The binder covers a patch of 5-hydroxyisourate hydrolase where strands bearing leucines, prolines and histidines meet loops carrying charged side chains and a tyrosine. All structures and binding effects described here come from computation, and none has been measured.

Target sequence: MPPITCHILDTTLGQPAANVECDIRVLKDTFQHFATARTNSDGRVAEWVPAASDGHLLKSVGFENNQWTSLASGVYQIRFHTKNYFLERDGKTFFPFIDITFEVPNPPDNHYHVPLLLSNYGYSTYRGS

Starting antibody Fv: VH: QVQLVQSGAEVKKPGASVKVSCKAFGYNFLISMIHWVRQAPGQGLEWVGWILIRVGATKYAQKFQGRVTMTRDTSISTAYMELSRLRSDDTAVYYCARYDWDAPDLDFDVWGQGTMVTVSS VL: DIQMTQSPSSVSASVGDRVTIACRASQDVRKKLNWYQQRPGKAPQLLIYAADKLLSGVPSRFSGSGSGTDFTLTINSLQPEDFATYYCQQYINFTFTFGGGTKLEIK

Co-folded model of the target and the binder:
Amino acid sequence: MPPITCHILDTTLGQPAANVECDIRVLKDTFQHFATARTNSDGRVAEWVPAASDGHLLKSVGFENNQWTSLASGVYQIRFHTKNYFLERDGKTFFPFIDITFEVPNPPDNHYHVPLLLSNYGYSTYRGS
Amino acid sequence: QVQLVQSGAEVKKPGASVKVSCKAFGYNFLISMIHWVRQAPGQGLEWVGWILIRVGATKYAQKFQGRVTMTRDTSISTAYMELSRLRSDDTAVYYCARYDWDAPDLDFDVWGQGTMVTVSS
Amino acid sequence: DIQMTQSPSSVSASVGDRVTIACRASQDVRKKLNWYQQRPGKAPQLLIYAADKLLSGVPSRFSGSGSGTDFTLTINSLQPEDFATYYCQQYINFTFTFGGGTKLEIK
């Protein structure tokens, strides 16, 4: 239901990457963190929990009453906290985290999806559906 | 129109290898996962494995581990399955099927026509 | 590996009958279960995904139910074109296993 979703597949093990913390940020003068999520058992973010620190920021990206109901154009960044996922599985990784930056044009489409194909020492992304 | 077109029937002797191709049309090949499923004559469906086209990652059913290799050539939108050290019980129709790993509801919505592989003693 | 057991292995029925086919998983697969129809000499065709969701264009006489380990495909008011073999298939965590199939034959 949120206007921005993501999905992580662990390509080394061939399985969803569950319970990965994700932060989403919007570019103002600098990238401003406005919401947090964790991937579910399917490796998906289906819900963003708003950050409590700035009500003006939340409204500017389309939150109303703690619900992300619309999407503002702009530059967004998702930080995937992937290191602990590998450490919990006795793995090593090159990445302390992975940042994916993308642009939402004006006018926005209804939805943007950010898939992450993840391995210990590499990753790939593209605009999903 | 979305379709998968497979290579023609093969007759092989025990101990040989076979390589089956699956060419994709009408969609973005890079975003898909191609599955291989076989069916021995008069028998049920058996999953062999998948290849994730964008990065080439694979997963194989335990039964085929060590004998199967799945590859792709993105320049011609073609996936391949190679099965080695063939034996008579590998005689089957081999299907490829498209799967969108990233879709919210996962399904095998497009299948190839099948490739008969006969392993004669 | 997750084992999928279908029952019965075959069913004889008449046009207009109601038929149910069962599928049991050896482990919890949540709702990650598909149903396929296969006519002789043809590739399988998806009917139902996510245990209970009909693929677009599939007649409403087909329905699926279940979660966890026990699943059912139901066909209400059988039609002549429904005589085929049916397979369940689990897909949890990008592992994939088919059931043994249920052949539906005209009585």

The prefixes H: and L: mark the binder's heavy and light chains, each numbered sequentially. Target residues, such as histidine H7, have no prefix. Each design is made from and compared with the reference, the best design so far, initially the starting antibody.

## Design 1

What follows from D to F at position H:102, P to Y at H:104 and R to L at L:30?

Result: The mutations are expected to reduce affinity greatly. In the reference, H:D102 in CDR-H3 hydrogen-bonds to H7 and H113, H:P104 grazes R44, and L:R30 bonds to S41 and D42. Phenylalanine and leucine cannot supply those polar bonds, which may explain why no reliable binding arrangement emerges.

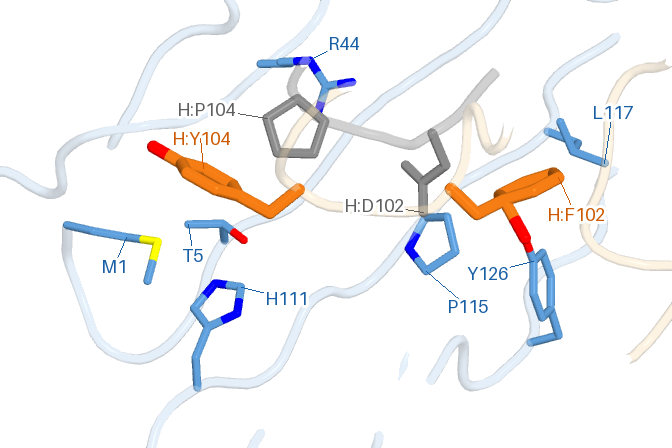
D to F at H:102 and P to Y at H:104 appear near R44 and P115, with old side chains gray, new ones orange and target residues blue. Dashes in these pictures mark polar contacts in a single prediction; the description keeps to bonds found in a majority of the models.

## Design 2

How do A to V at position H:103, R to S at L:30 and F to N at L:94 fare?

Result: A large drop in affinity is expected. L:F94 in CDR-L3 rests against L9, Q15 and P16, whereas the smaller, polar asparagine only skims that area. L:S30 loses the bonds to S41 and D42, and H:V103 loses a backbone hydrogen bond to R44. New packing between H:P104 and R44 apparently cannot compensate.

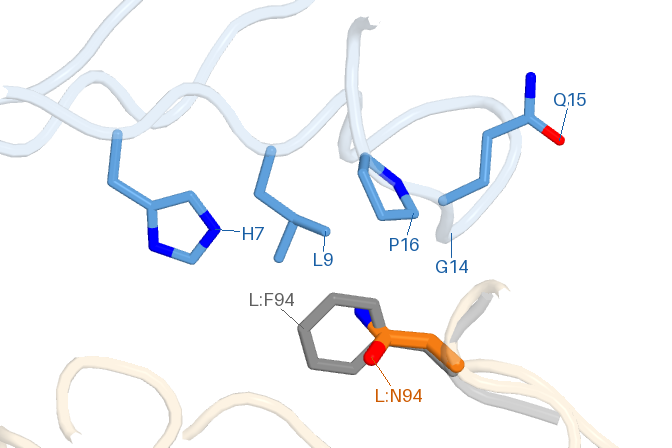
F to N at L:94 is shown with L9, Q15 and P16.

## Design 3

What happens with I to L at position H:31, D to L at H:102 and N to F at L:93?

Result: This set is expected to reduce affinity sharply. H:I31 originally contacts Y126, and L:N93 contacts P16. The variant cannot be placed with confidence, but removing the aspartate that bonds to H7 and H113 is a plausible cause.

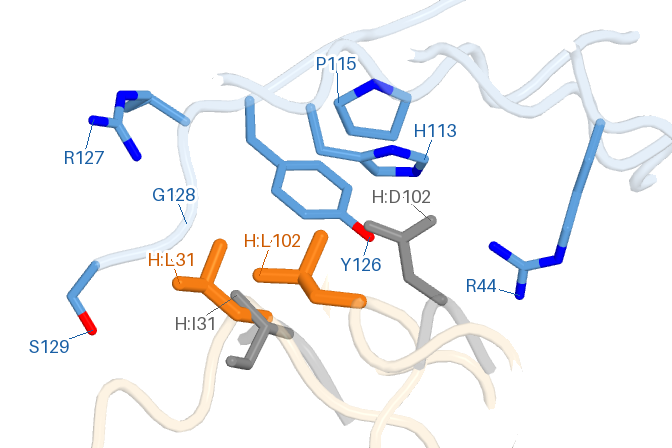
D to L at H:102 and I to L at H:31 are drawn with R44, H113 and Y126.

## Design 4

What comes of W to S at position H:50, L to V at H:52 and W to Y at H:101?

Result: Predicted affinity falls steeply. In the reference, H:W101 spans H7, L9, P115 and L117 and hydrogen-bonds to Y126, while H:W50 covers G14 and H:L52 meets L117. Every replacement is smaller and probably covers this largely nonpolar surface poorly, though the new geometry is uncertain.

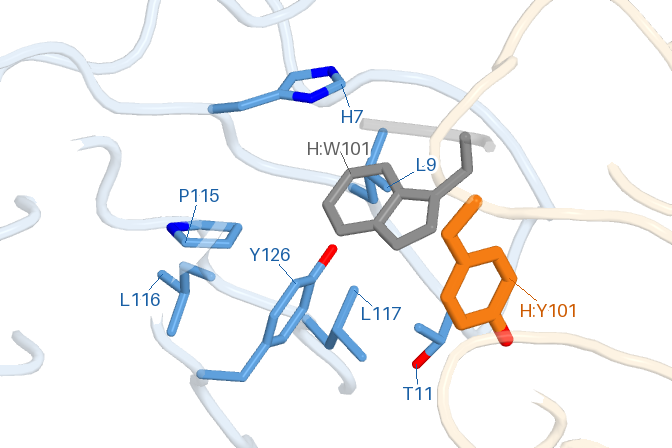
W to Y at H:101 is shown among H7, L9, P115, L117 and Y126.

## Design 5

What is the effect of S to F at position H:32, I to P at H:53 and P to E at H:104?

Result: The combination is expected to enhance affinity and becomes the reference. H:E104 lies against R44, which proline only brushed. An acidic residue may suit that positive neighbour, although no salt bridge appears. Positions H:32 and H:53 make no lasting target contact before or after, so any contribution from them is presumably indirect.

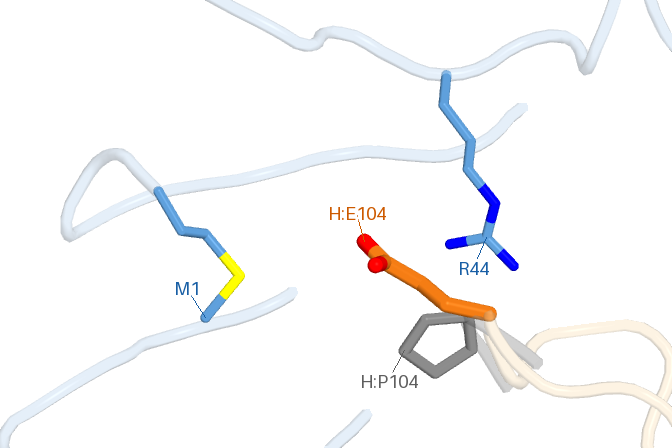
P to E at H:104 appears with M1 and R44.

## Design 6

How does the binder respond to R to S at position H:54 and E to I at H:104?

Result: Expected affinity is about the same, and the reference stays. H:S54 gives up arginine's packing against Y126 and scarcely reaches L117, while H:I104 only grazes R44. These particular contacts therefore seem dispensable.

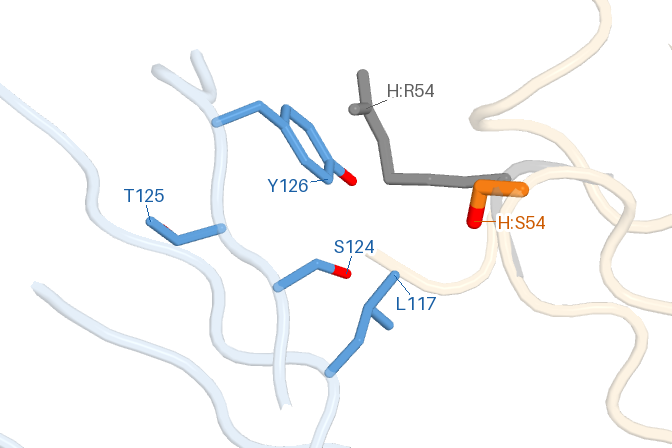
R to S at H:54 is drawn with L117 and Y126.

## Design 7

What do R to L at position H:54 and F to Y at L:94 do?

Result: Together they are expected to enhance affinity, and both are carried forward. H:L54 keeps the contacts with L117 and Y126, without bringing a charge to that hydrophobic patch. L:Y94 preserves the ring packing against L9, Q15 and P16 and adds a hydrogen bond to H7. Either mutation could account for the gain.

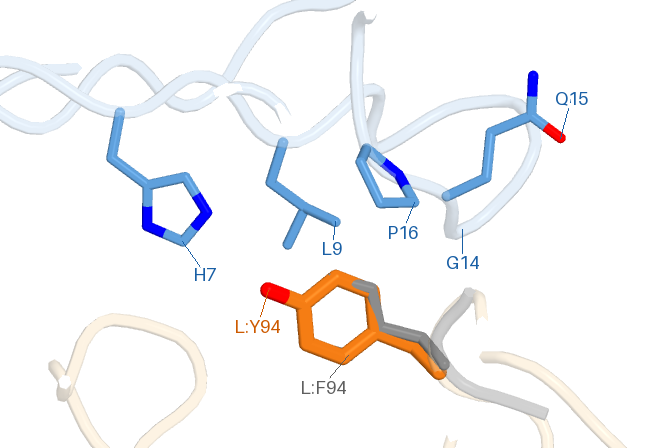
F to Y at L:94 is shown with H7, L9, Q15 and P16.

## Design 8

What follows from W to Q at position H:101, D to Y at H:102 and R to K at L:30?

Result: These mutations are expected to reduce affinity severely. No dependable complex is predicted. Lysine retains the charge that pairs with D42, so the likelier causes are losing tryptophan's broad packing and putting a bulky ring where aspartate bonds to H7 and H113.

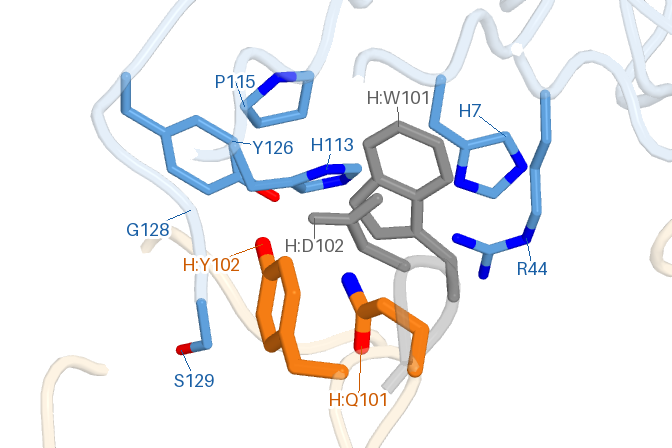
D to Y at H:102 and W to Q at H:101 are overlaid on the earlier design's pose, near H7, R44 and H113.

## Design 9

How do M to L at position H:33, Y to T at H:99 and I to L at L:92 fare?

Result: The trio is expected to enhance affinity, making this the new reference. None of the new residues steadily touches the target, and of the old ones only H:M33 brushed L9. Elsewhere, H:D102 gains a salt bridge with R44 and H:V55 leaves L117. The loops may settle differently, but no single mutation can be credited.

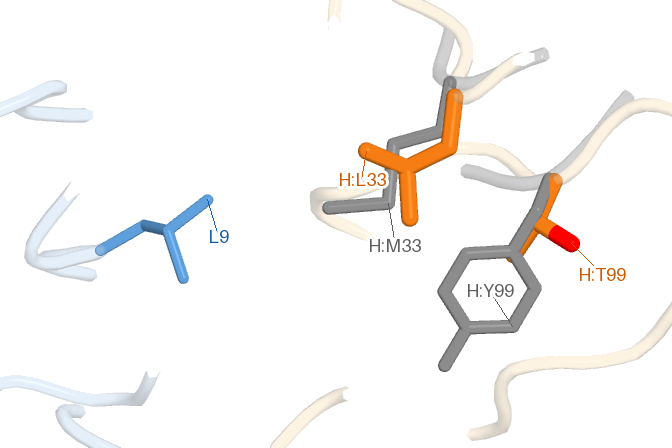
M to L at H:33 and Y to T at H:99 appear with L9.

## Design 10

What happens with W to I at position H:101, D to T at H:102 and A to M at H:103?

Result: Much weaker binding is predicted. All three new residues make backbone hydrogen bonds to R44, but tryptophan's packing disappears, as do aspartate's histidine bonds and salt bridge. H:E104 also approaches the similarly charged D42. Backbone contacts alone seem insufficient for this loop.

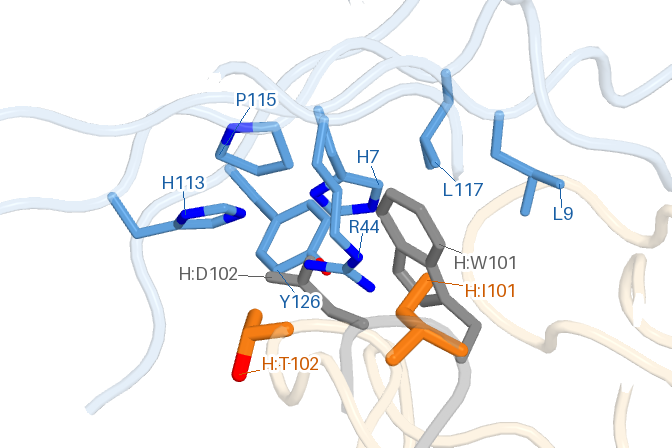
W to I at H:101 and D to T at H:102 are drawn with H7, R44, H113 and L117.

## Design 11

What comes of I to R at position H:31, R to Q at L:30 and Y to F at L:94?

Result: Predicted affinity holds roughly level, so none is adopted. H:R31 still leans on Y126, and L:F94 keeps L9 and P16. L:Q30 gives up the hydrogen bond to S41 and the salt bridge with D42, suggesting that their loss is not the main problem in designs 1 and 2.

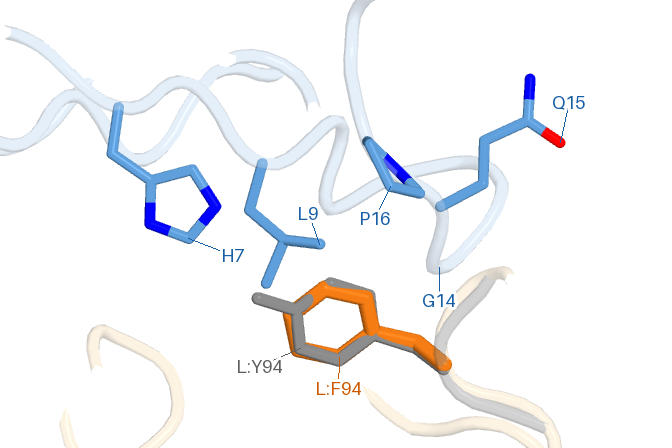
Y to F at L:94 is shown beside L9 and P16.

## Design 12

What is the effect of V to L at position H:55, K to D at H:59 and E to Y at H:104?

Result: This design is expected to reduce affinity. H:L55 reaches L117 as well as T11, and H:Y104 sits more fully against R44. However, H:D59 cannot donate lysine's hydrogen bonds to the backbone of L13 and G14, and H:L54 loses Y126. These losses probably outweigh the added packing.

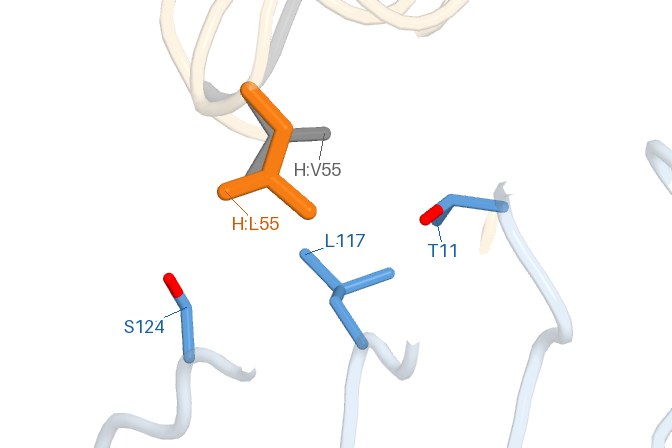
V to L at H:55 appears with T11, L117 and S124.

## Design 13

How does the binder respond to K to I at position H:59, D to V at H:102 and A to Y at H:103?

Result: Affinity is expected to fall substantially. H:V102 nestles against H7, H113 and Y126 but lacks aspartate's side-chain bonds, and H:I59 touches G14 without hydrogen bonding. H:E104 nears D42, and H:L54 leaves Y126. New backbone bonds from H:W101 to H7 and R44 appear to be poor compensation.

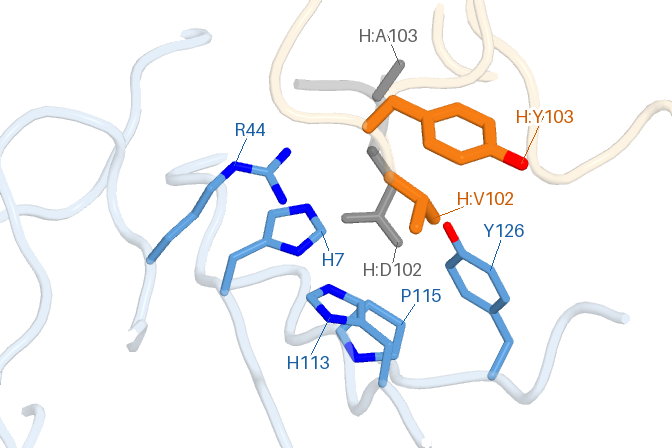
D to V at H:102 and A to Y at H:103 are shown with H7, R44 and H113.

## Design 14

What do K to S at position L:31, D to S at L:52 and Y to F at L:94 do?

Result: Little change in affinity is expected, and the reference stands. Neither serine engages the target, nor did the residues they replace. L:F94 covers L9, Q15 and P16 just as tyrosine does, suggesting that the ring matters more than the hydroxyl.

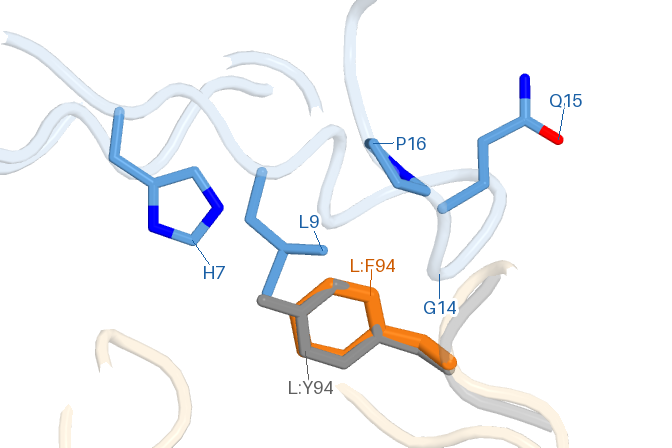
Y to F at L:94 is drawn with L9, Q15 and P16.

## Design 15

What follows from D to L at position H:102, N to F at L:93 and Y to S at L:94?

Result: The set is expected to reduce affinity greatly. H:L102 contacts H7, H113, P115 and Y126 but forfeits the histidine bonds and salt bridge. L:S94 trades ring packing for a hydrogen bond to the G14 backbone, which H:K59 loses. Extra packing, including L:F93 on L9, seems unable to replace these interactions.

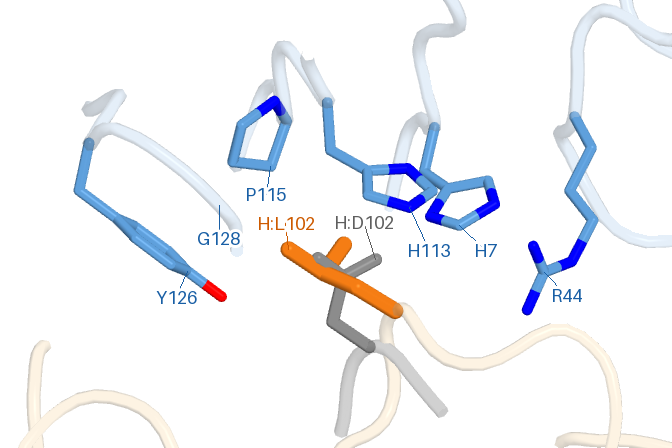
D to L at H:102 appears among H7, R44, H113, P115 and Y126.

## Design 16

How do I to V at position H:34 and L to Q at L:55 fare?

Result: Expected affinity is essentially unchanged, and neither is kept. Both positions lack steady target contact before and after, which fits the outcome.

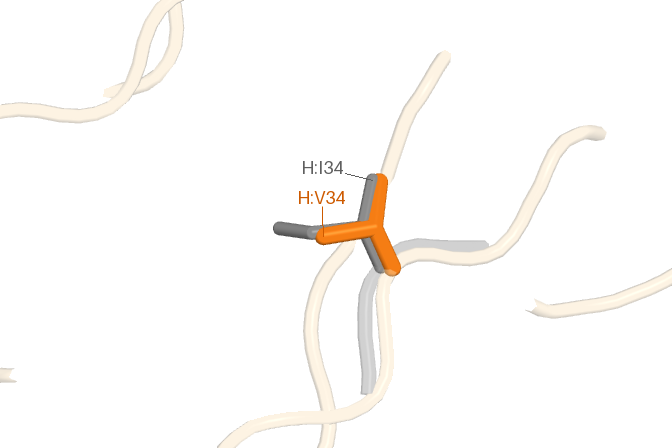
I to V at H:34 is shown, with no target residue near enough to draw.

## Design 17

What happens with E to P at position H:104, D to S at L:52 and Y to F at L:94?

Result: Predicted affinity is similar, leaving the reference in place. Proline, like glutamate in this reference, only grazes R44, so glutamate may not explain design 5's gain. L:F94 retains L9 and P16, while H:D102 loses its packing against H113 but keeps its polar bonds.

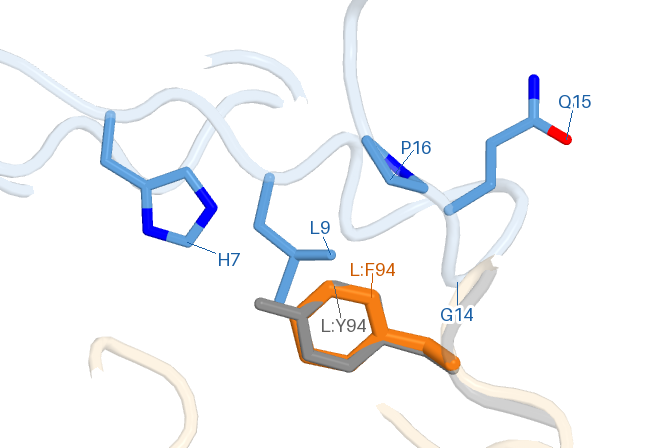
Y to F at L:94 appears near H7, L9 and P16.

## The resulting antibody

Design 9 is the best overall. It accumulates the mutations of designs 5, 7 and 9, which together are expected to enhance affinity greatly over the start.

Final sequence: VH: QVQLVQSGAEVKKPGASVKVSCKAFGYNFLIFLIHWVRQAPGQGLEWVGWILPLVGATKYAQKFQGRVTMTRDTSISTAYMELSRLRSDDTAVYYCARTDWDAEDLDFDVWGQGTMVTVSS VL: DIQMTQSPSSVSASVGDRVTIACRASQDVRKKLNWYQQRPGKAPQLLIYAADKLLSGVPSRFSGSGSGTDFTLTINSLQPEDFATYYCQQYLNYTFTFGGGTKLEIK

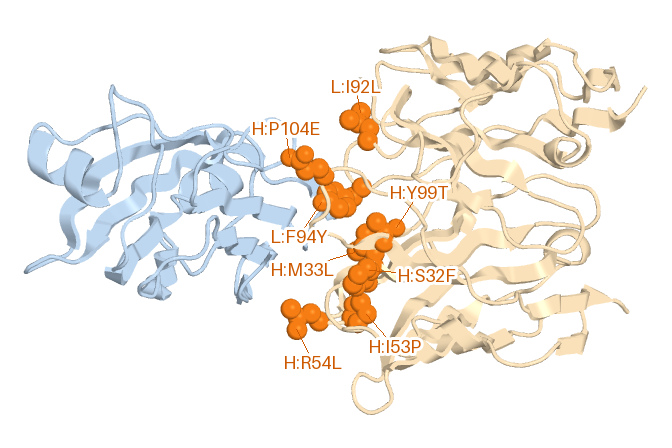
The whole final complex shows the target in pale blue and the binder in pale orange, with side chains that differ from the start as orange spheres.

## What this target wants

The predictions favor a CDR-H3 with a broad tryptophan at H:101, covering H7, L9, P115 and L117, and an aspartate at H:102 for H7, H113 and R44. They also favor a small residue at H:103, a hydrogen-bond donor such as lysine at H:59, and phenylalanine or tyrosine at L:94 against L9 and P16. Leucine suits H:54, while H:31, H:104 and L:30 appear more tolerant.

Because the mutations come in groups, these preferences are inferences. The predictions argue against shrinking H:101, putting small polar residues at L:94 or reversing the charge at H:59. Most consistently, they disfavor hydrophobic replacements for H:D102, even ones that add packing.